# Shaping a minibinder for pyruvate dehydrogenase E2

The target is the pyruvate dehydrogenase E2 component (dihydrolipoamide acetyltransferase) from an unclassified Variovorax.

Target sequence: MPVPCRDRTIICMTDIVLDALLSEAIEAGNQALLTSWHVSEGDHVRMGQPLAQVCLLGASIDIPAPHAGMVEEIVIPAGEKFAAGDTLARLVEF

Starting minibinder: QRKKLLKAFKKILQMLIKIQFQMAYIKKNNLSSSEERREFFELMGEYESYKKEFKEVLKELKAQ

Every structure and binding outcome here comes from computation, not measurement.

## The end of helix 2

The first mutant is E36Q+K62R. On the binder's second helix, E36 has no lasting contact with the target, while K62 rests against target A28. Judged against the starting design, the predicted effect on binding is neutral. The new arginine hydrogen-bonds to the backbone of target E24, but binder F54 loses target L21, perhaps an even trade. The starting design remains the incumbent, the best design so far.

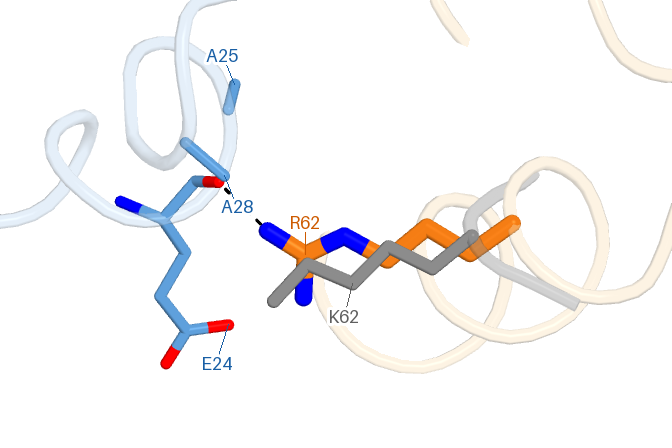
K62R beside target E24, A25 and A28, with the old side chain gray, the new one orange and target residues blue. In every panel, a dashed line is a polar contact in that particular model; the text goes by what most predictions agree on, which may be fewer bonds.

## The middle of helix 1

I17V shortens a side chain that touches target L18 and P64. Relative to the incumbent, it makes for a poorer predicted binder. Valine keeps P64 but no longer reaches L18, suggesting that isoleucine's extra carbon helps fill this hydrophobic spot. The binder keeps I17.

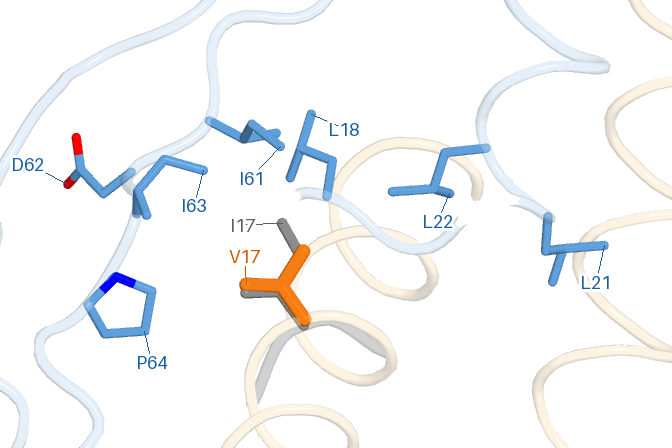
I17V among target L18, L21, L22 and I61 through P64.

In L13I+Q22R, the outgoing leucine lies against target I61, and the glutamine has no regular partner. All told, this variant is predicted to bind more strongly. Isoleucine touches target L22 and L56 as well as I61, while arginine grazes target M47. Branching nearer the backbone may let isoleucine fit this hydrophobic cluster better, though neither replacement is tested alone. Both enter the new incumbent.

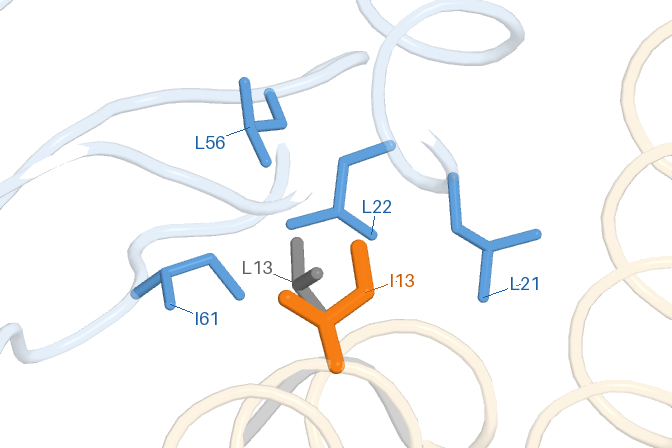
L13I with target L21, L22, L56 and I61.

K18A trims a lysine that only brushes target P64. Following this replacement, the binder is expected to hold the target as strongly as before. Alanine makes no lasting contact, so the lysine probably contributes little there. The incumbent stands.

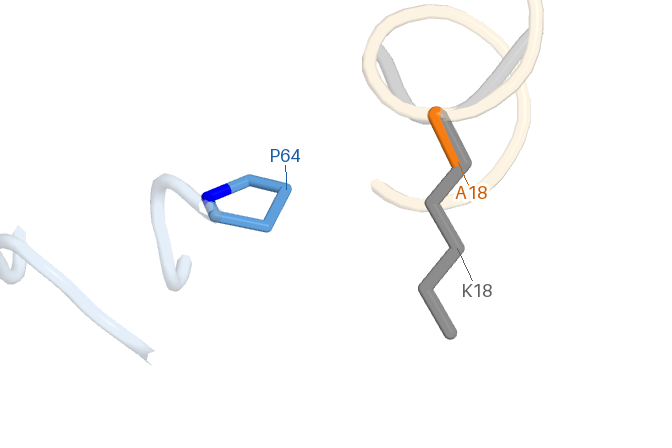
K18A near target P64.

## The flanks of the interface

K28Y+L58Y alters both helices. Binder K28 hydrogen-bonds to target T14 and forms a salt bridge with target E93, while binder L58 leans on target E24 and A25. With these replacements, affinity will probably decrease, according to the prediction. Binder Y28 meets target C12 and hydrogen-bonds to the backbone of target M13, and binder Y58 touches target A25 and L57. The lost charge pair or the added bulk could be responsible. Neither replacement is kept.

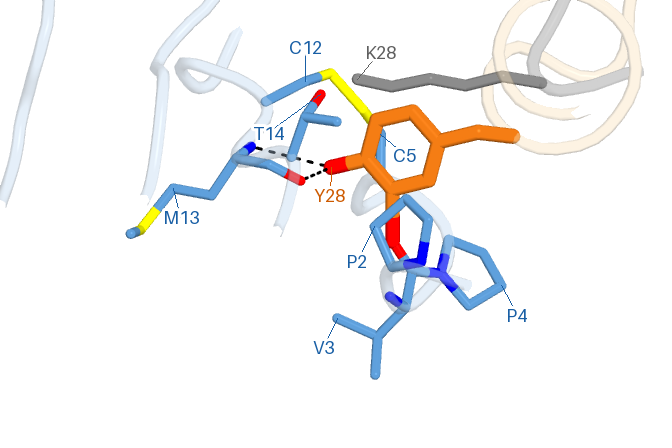
K28Y with target P2 through C5 and C12 through T14.

Y25R replaces a tyrosine that sits against target H67 and E93, hydrogen-bonding to the latter. Its computed effect on binding, judged against the incumbent, is neutral. Arginine keeps both partners, now with a salt bridge to E93. The cost of drawing charges out of water may cancel their attraction. Tyrosine stays.

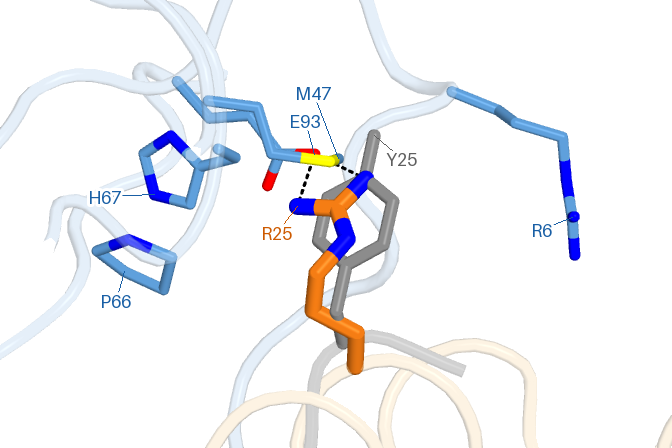
Y25R with target R6, M47, P66, H67 and E93.

K10E+K51E reverses two charges. Binder K10 lies along target S60 and I61, hydrogen-bonding to the S60 backbone, and binder K51 touches target L21. Relative to the incumbent, the pair gives an equivalent predicted binder. Binder E10 lacks that hydrogen bond but touches target A59, S60 and I61, and binder E51 still meets target L21. The side chains' carbon atoms may matter more here than their charge. The incumbent keeps both lysines.

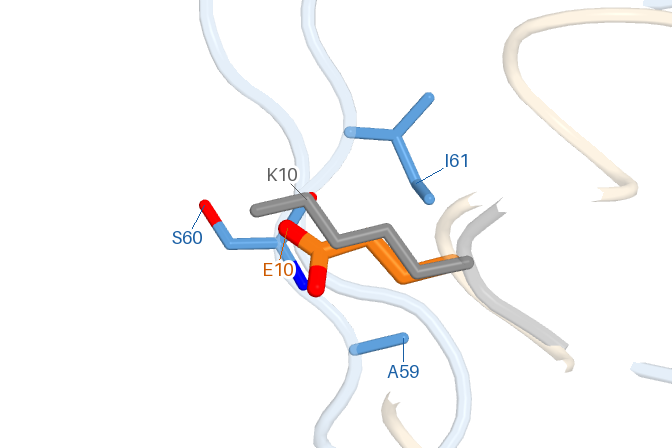
K10E alongside target A59, S60 and I61.

## The hydrophobic face and its neighbors

I13M+L16N+F54L changes three nonpolar residues. Binder I13 touches target L22, L56 and I61; binder L16 touches target L21; and binder F54 covers target L21, L22 and A25. All told, the variant binds more weakly in the prediction. Methionine keeps isoleucine's partners, but the asparagine and the new leucine merely skim target L22. Poorer coverage of target L21 and L22 is a plausible cause, along with binder Q20 losing its hydrogen bonds to the target backbone. The mutant is dropped.

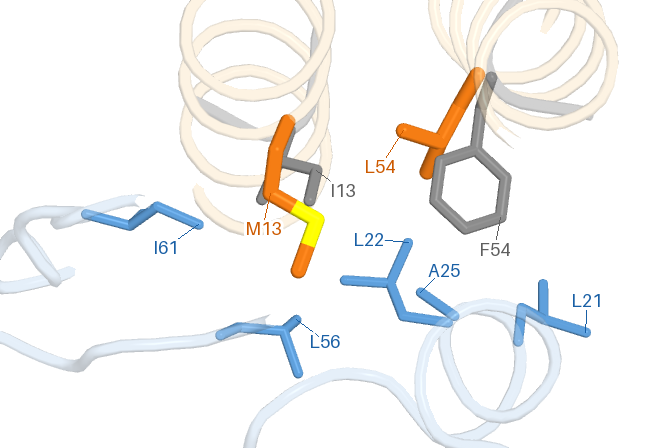
I13M and F54L with target L21, L22, A25, L56 and I61.

F9L removes a ring that spans target A25, L56, L57 and A59. Following the change, modelled binding is as strong as before. Leucine retains only L57, so the ring's wider reach appears dispensable. The incumbent keeps F9.

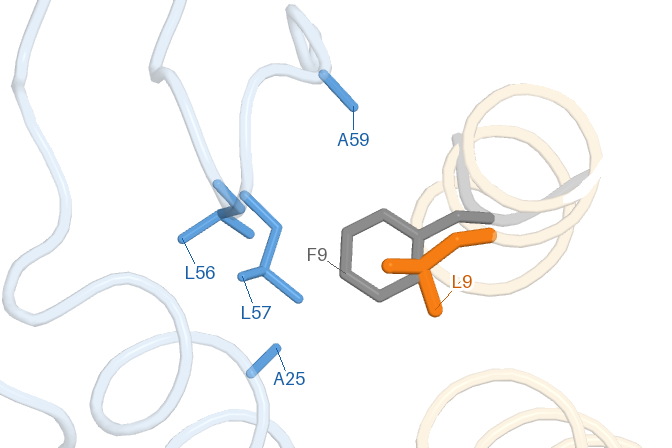
F9L facing target A25, L56, L57 and A59.

F21L+F54Y replaces two phenylalanines: binder F21, against target I16, I63, P64 and P66, and binder F54, against target L21, L22 and A25. With this pair, affinity is expected to increase. The leucine keeps target I16 and P66, while the tyrosine keeps its predecessor's contacts and adds a hydrogen bond to the backbone of target L21. Binder I17 also gains target I63. The smaller side chain may let helix 1 settle, or the hydroxyl may help; the two effects cannot be separated. This becomes the incumbent.

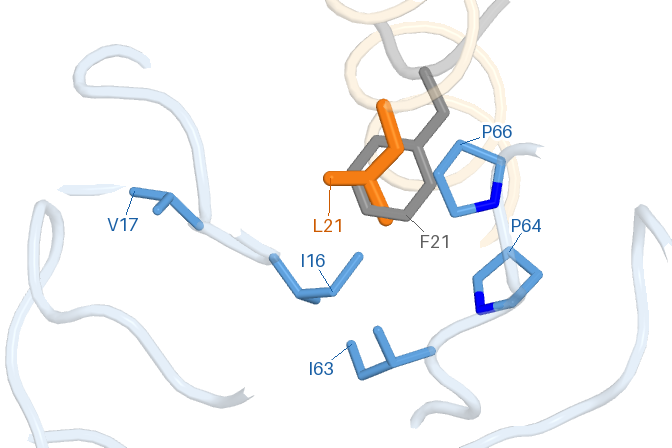
F21L with target I16, V17, I63, P64 and P66.

Next comes F9L+Q20G+E56R. Binder F9 now touches target A25, L57 and A59, binder Q20 hydrogen-bonds to the backbone of target V17 and D19, and binder E56 has no regular partner. Judged against the incumbent, the predicted effect is neutral. Leucine again reaches only target L57, and neither glycine nor arginine engages the target. Binder Y54 also loses its hydrogen bond, while binder I13 regains target L22. These backbone bonds seem less than essential, although compensation is possible. Nothing is carried forward.

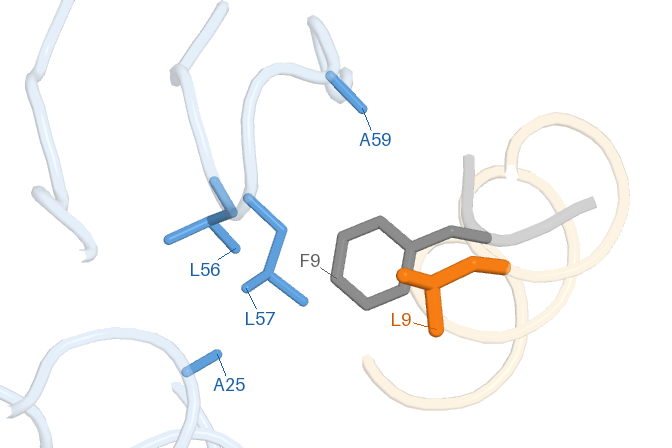
F9L next to target A25, L56, L57 and A59.

L21Y+L58M exchanges two binder leucines, the first touching target I16 and P66, the second target E24 and A25. Relative to the incumbent, the result is a poorer predicted binder. Tyrosine hydrogen-bonds to the backbone of target P64 but leaves target I16, and methionine trades target E24 for L57. Binder I17 gains target P64 while losing target L18, L22 and I63. A ring at binder position 21 may disturb that neighboring fit, though methionine could share the blame. Both leucines stay.

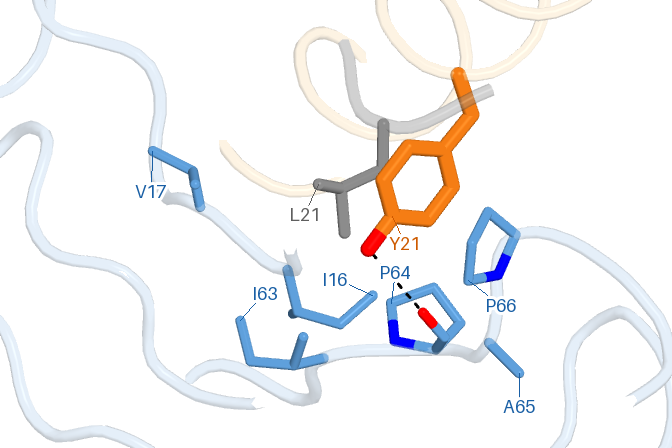
Binder L21Y with target I16, V17 and I63 through P66.

## Along both helices

In I13L+K28R+L61Y, binder I13 starts against target I61, and binder L61 just brushes target L57. Binder K28 touches target C5 and hydrogen-bonds to the backbone of target M13. All told, this variant is computed to bind more weakly. Leucine contacts target L56 and I61, arginine keeps the backbone bond and adds bonds to target T14 and E93, and tyrosine finds no stable partner. Binder F9, L16 and L21 each lose nonpolar contact, which may outweigh the polar gains. The incumbent holds.

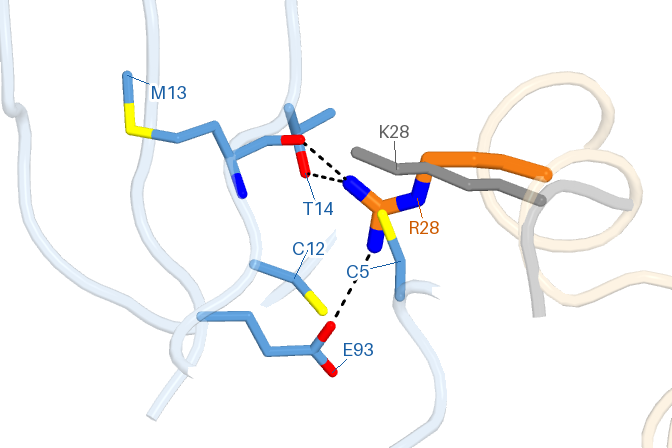
K28R with target C5, C12, M13, T14 and E93.

K10L+R22F+L58W brings in three hydrophobic side chains. Binder K10 touches target A59 and I61, and binder R22 touches target M47; they hydrogen-bond to the target backbone at S60 and P66, respectively. Binder L58 rests on target E24 and A25. Following these replacements, the binder is predicted to bind more weakly. Leucine adds target L57 and phenylalanine lies against target P66, but both backbone bonds vanish. Tryptophan adds target A28 and a hydrogen bond to target E24. The lost bonds or the extra bulk may unsettle helix 1, where binder I13 loses target I61. The mutant is set aside.

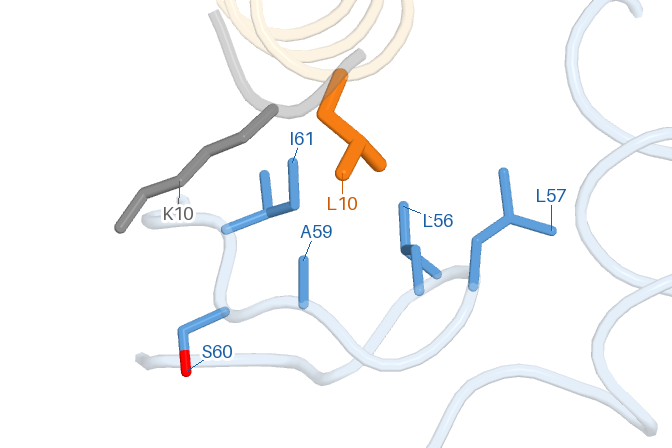
K10L with target L56, L57, A59, S60 and I61.

Q14V+L16Y+N30F involves helix 1 and the connecting loop. Binder Q14 touches target I61 and D62, binder L16 touches target L21, and binder N30 grazes target P4 and R6. With these changes, affinity is predicted to increase. The binder shifts on the target, and its new tyrosine lies across target D19, L21 and L22, hydrogen-bonding to D19, as does binder Q20. Neither the valine nor the phenylalanine makes lasting contact. Tyrosine plausibly suits this spot by offering a ring to the leucines and a hydroxyl to the aspartate, but its contribution is not isolated. All three join the incumbent.

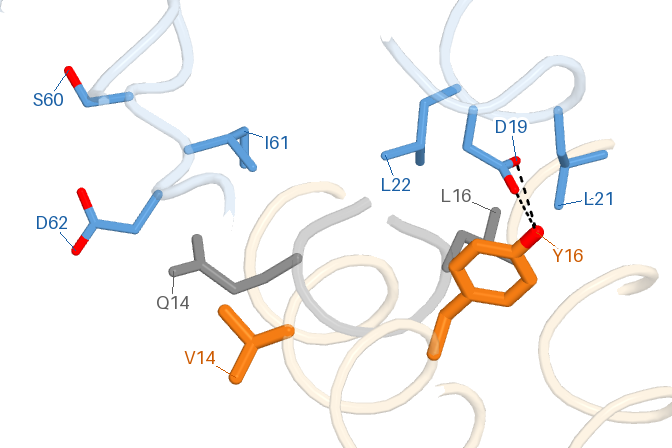
L16Y and Q14V with target D19, L21, L22 and S60 through D62.

Y47H replaces a helix 2 tyrosine that has no persistent target contact in the incumbent. Judged against that design, the predicted effect on binding is an improvement. Histidine has no persistent contact either, so the contacts do not explain the gain. The replacement is kept.

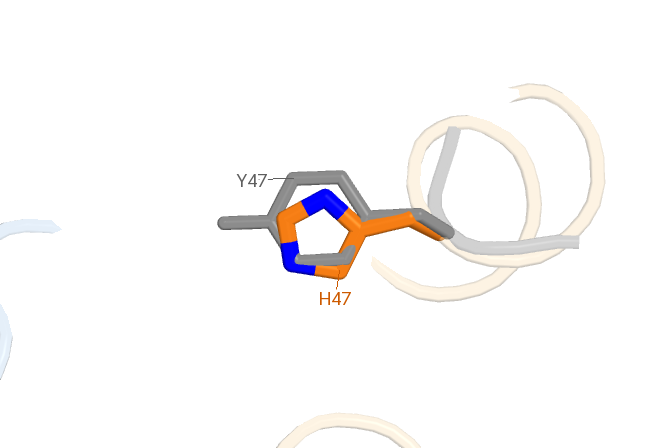
Y47H, with no target residue near enough to draw.

## What the target wants from a binder

The best design overall is L13I+Q14V+L16Y+F21L+Q22R+N30F+Y47H+F54Y. It has a confidently modelled interface and is predicted to bind far better than the start.

Final sequence: QRKKLLKAFKKIIVMYIKIQLRMAYIKKNFLSSSEERREFFELMGEHESYKKEYKEVLKELKAQ

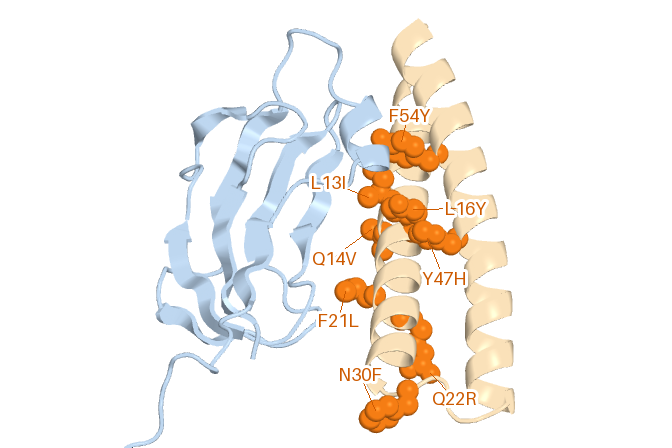
The final complex, with the target pale blue, the binder pale orange and side chains that differ from the start as orange spheres.

The predictions favor aliphatic side chains of the right size along binder helix 1: isoleucine at 13 against target L22 and I61, isoleucine at 17 against target L22 and P64, and leucine at 21 near target P64. Around target D19, L21 and L22, they favor tyrosines at binder positions 16 and 54, which combine nonpolar coverage with hydrogen bonding. Leucine at binder position 58 suits target E24 and A25. Of these preferences, only the one at 17 rests on a single replacement; the others are inferred from combinations. Histidine at binder position 47 is also favored on its own, for no evident reason.

The flanks look more tolerant, accepting leucine at binder position 9, arginine at 25, or glutamates at 10 and 51 with little predicted change. The predictions argue against shortening binder I17 and, more tentatively, against asparagine at 16, leucine at 54, rings at 21, and tyrosine, methionine or tryptophan at 58. They also discourage gaining a hydrogen bond or salt bridge at the expense of the central hydrophobic fit.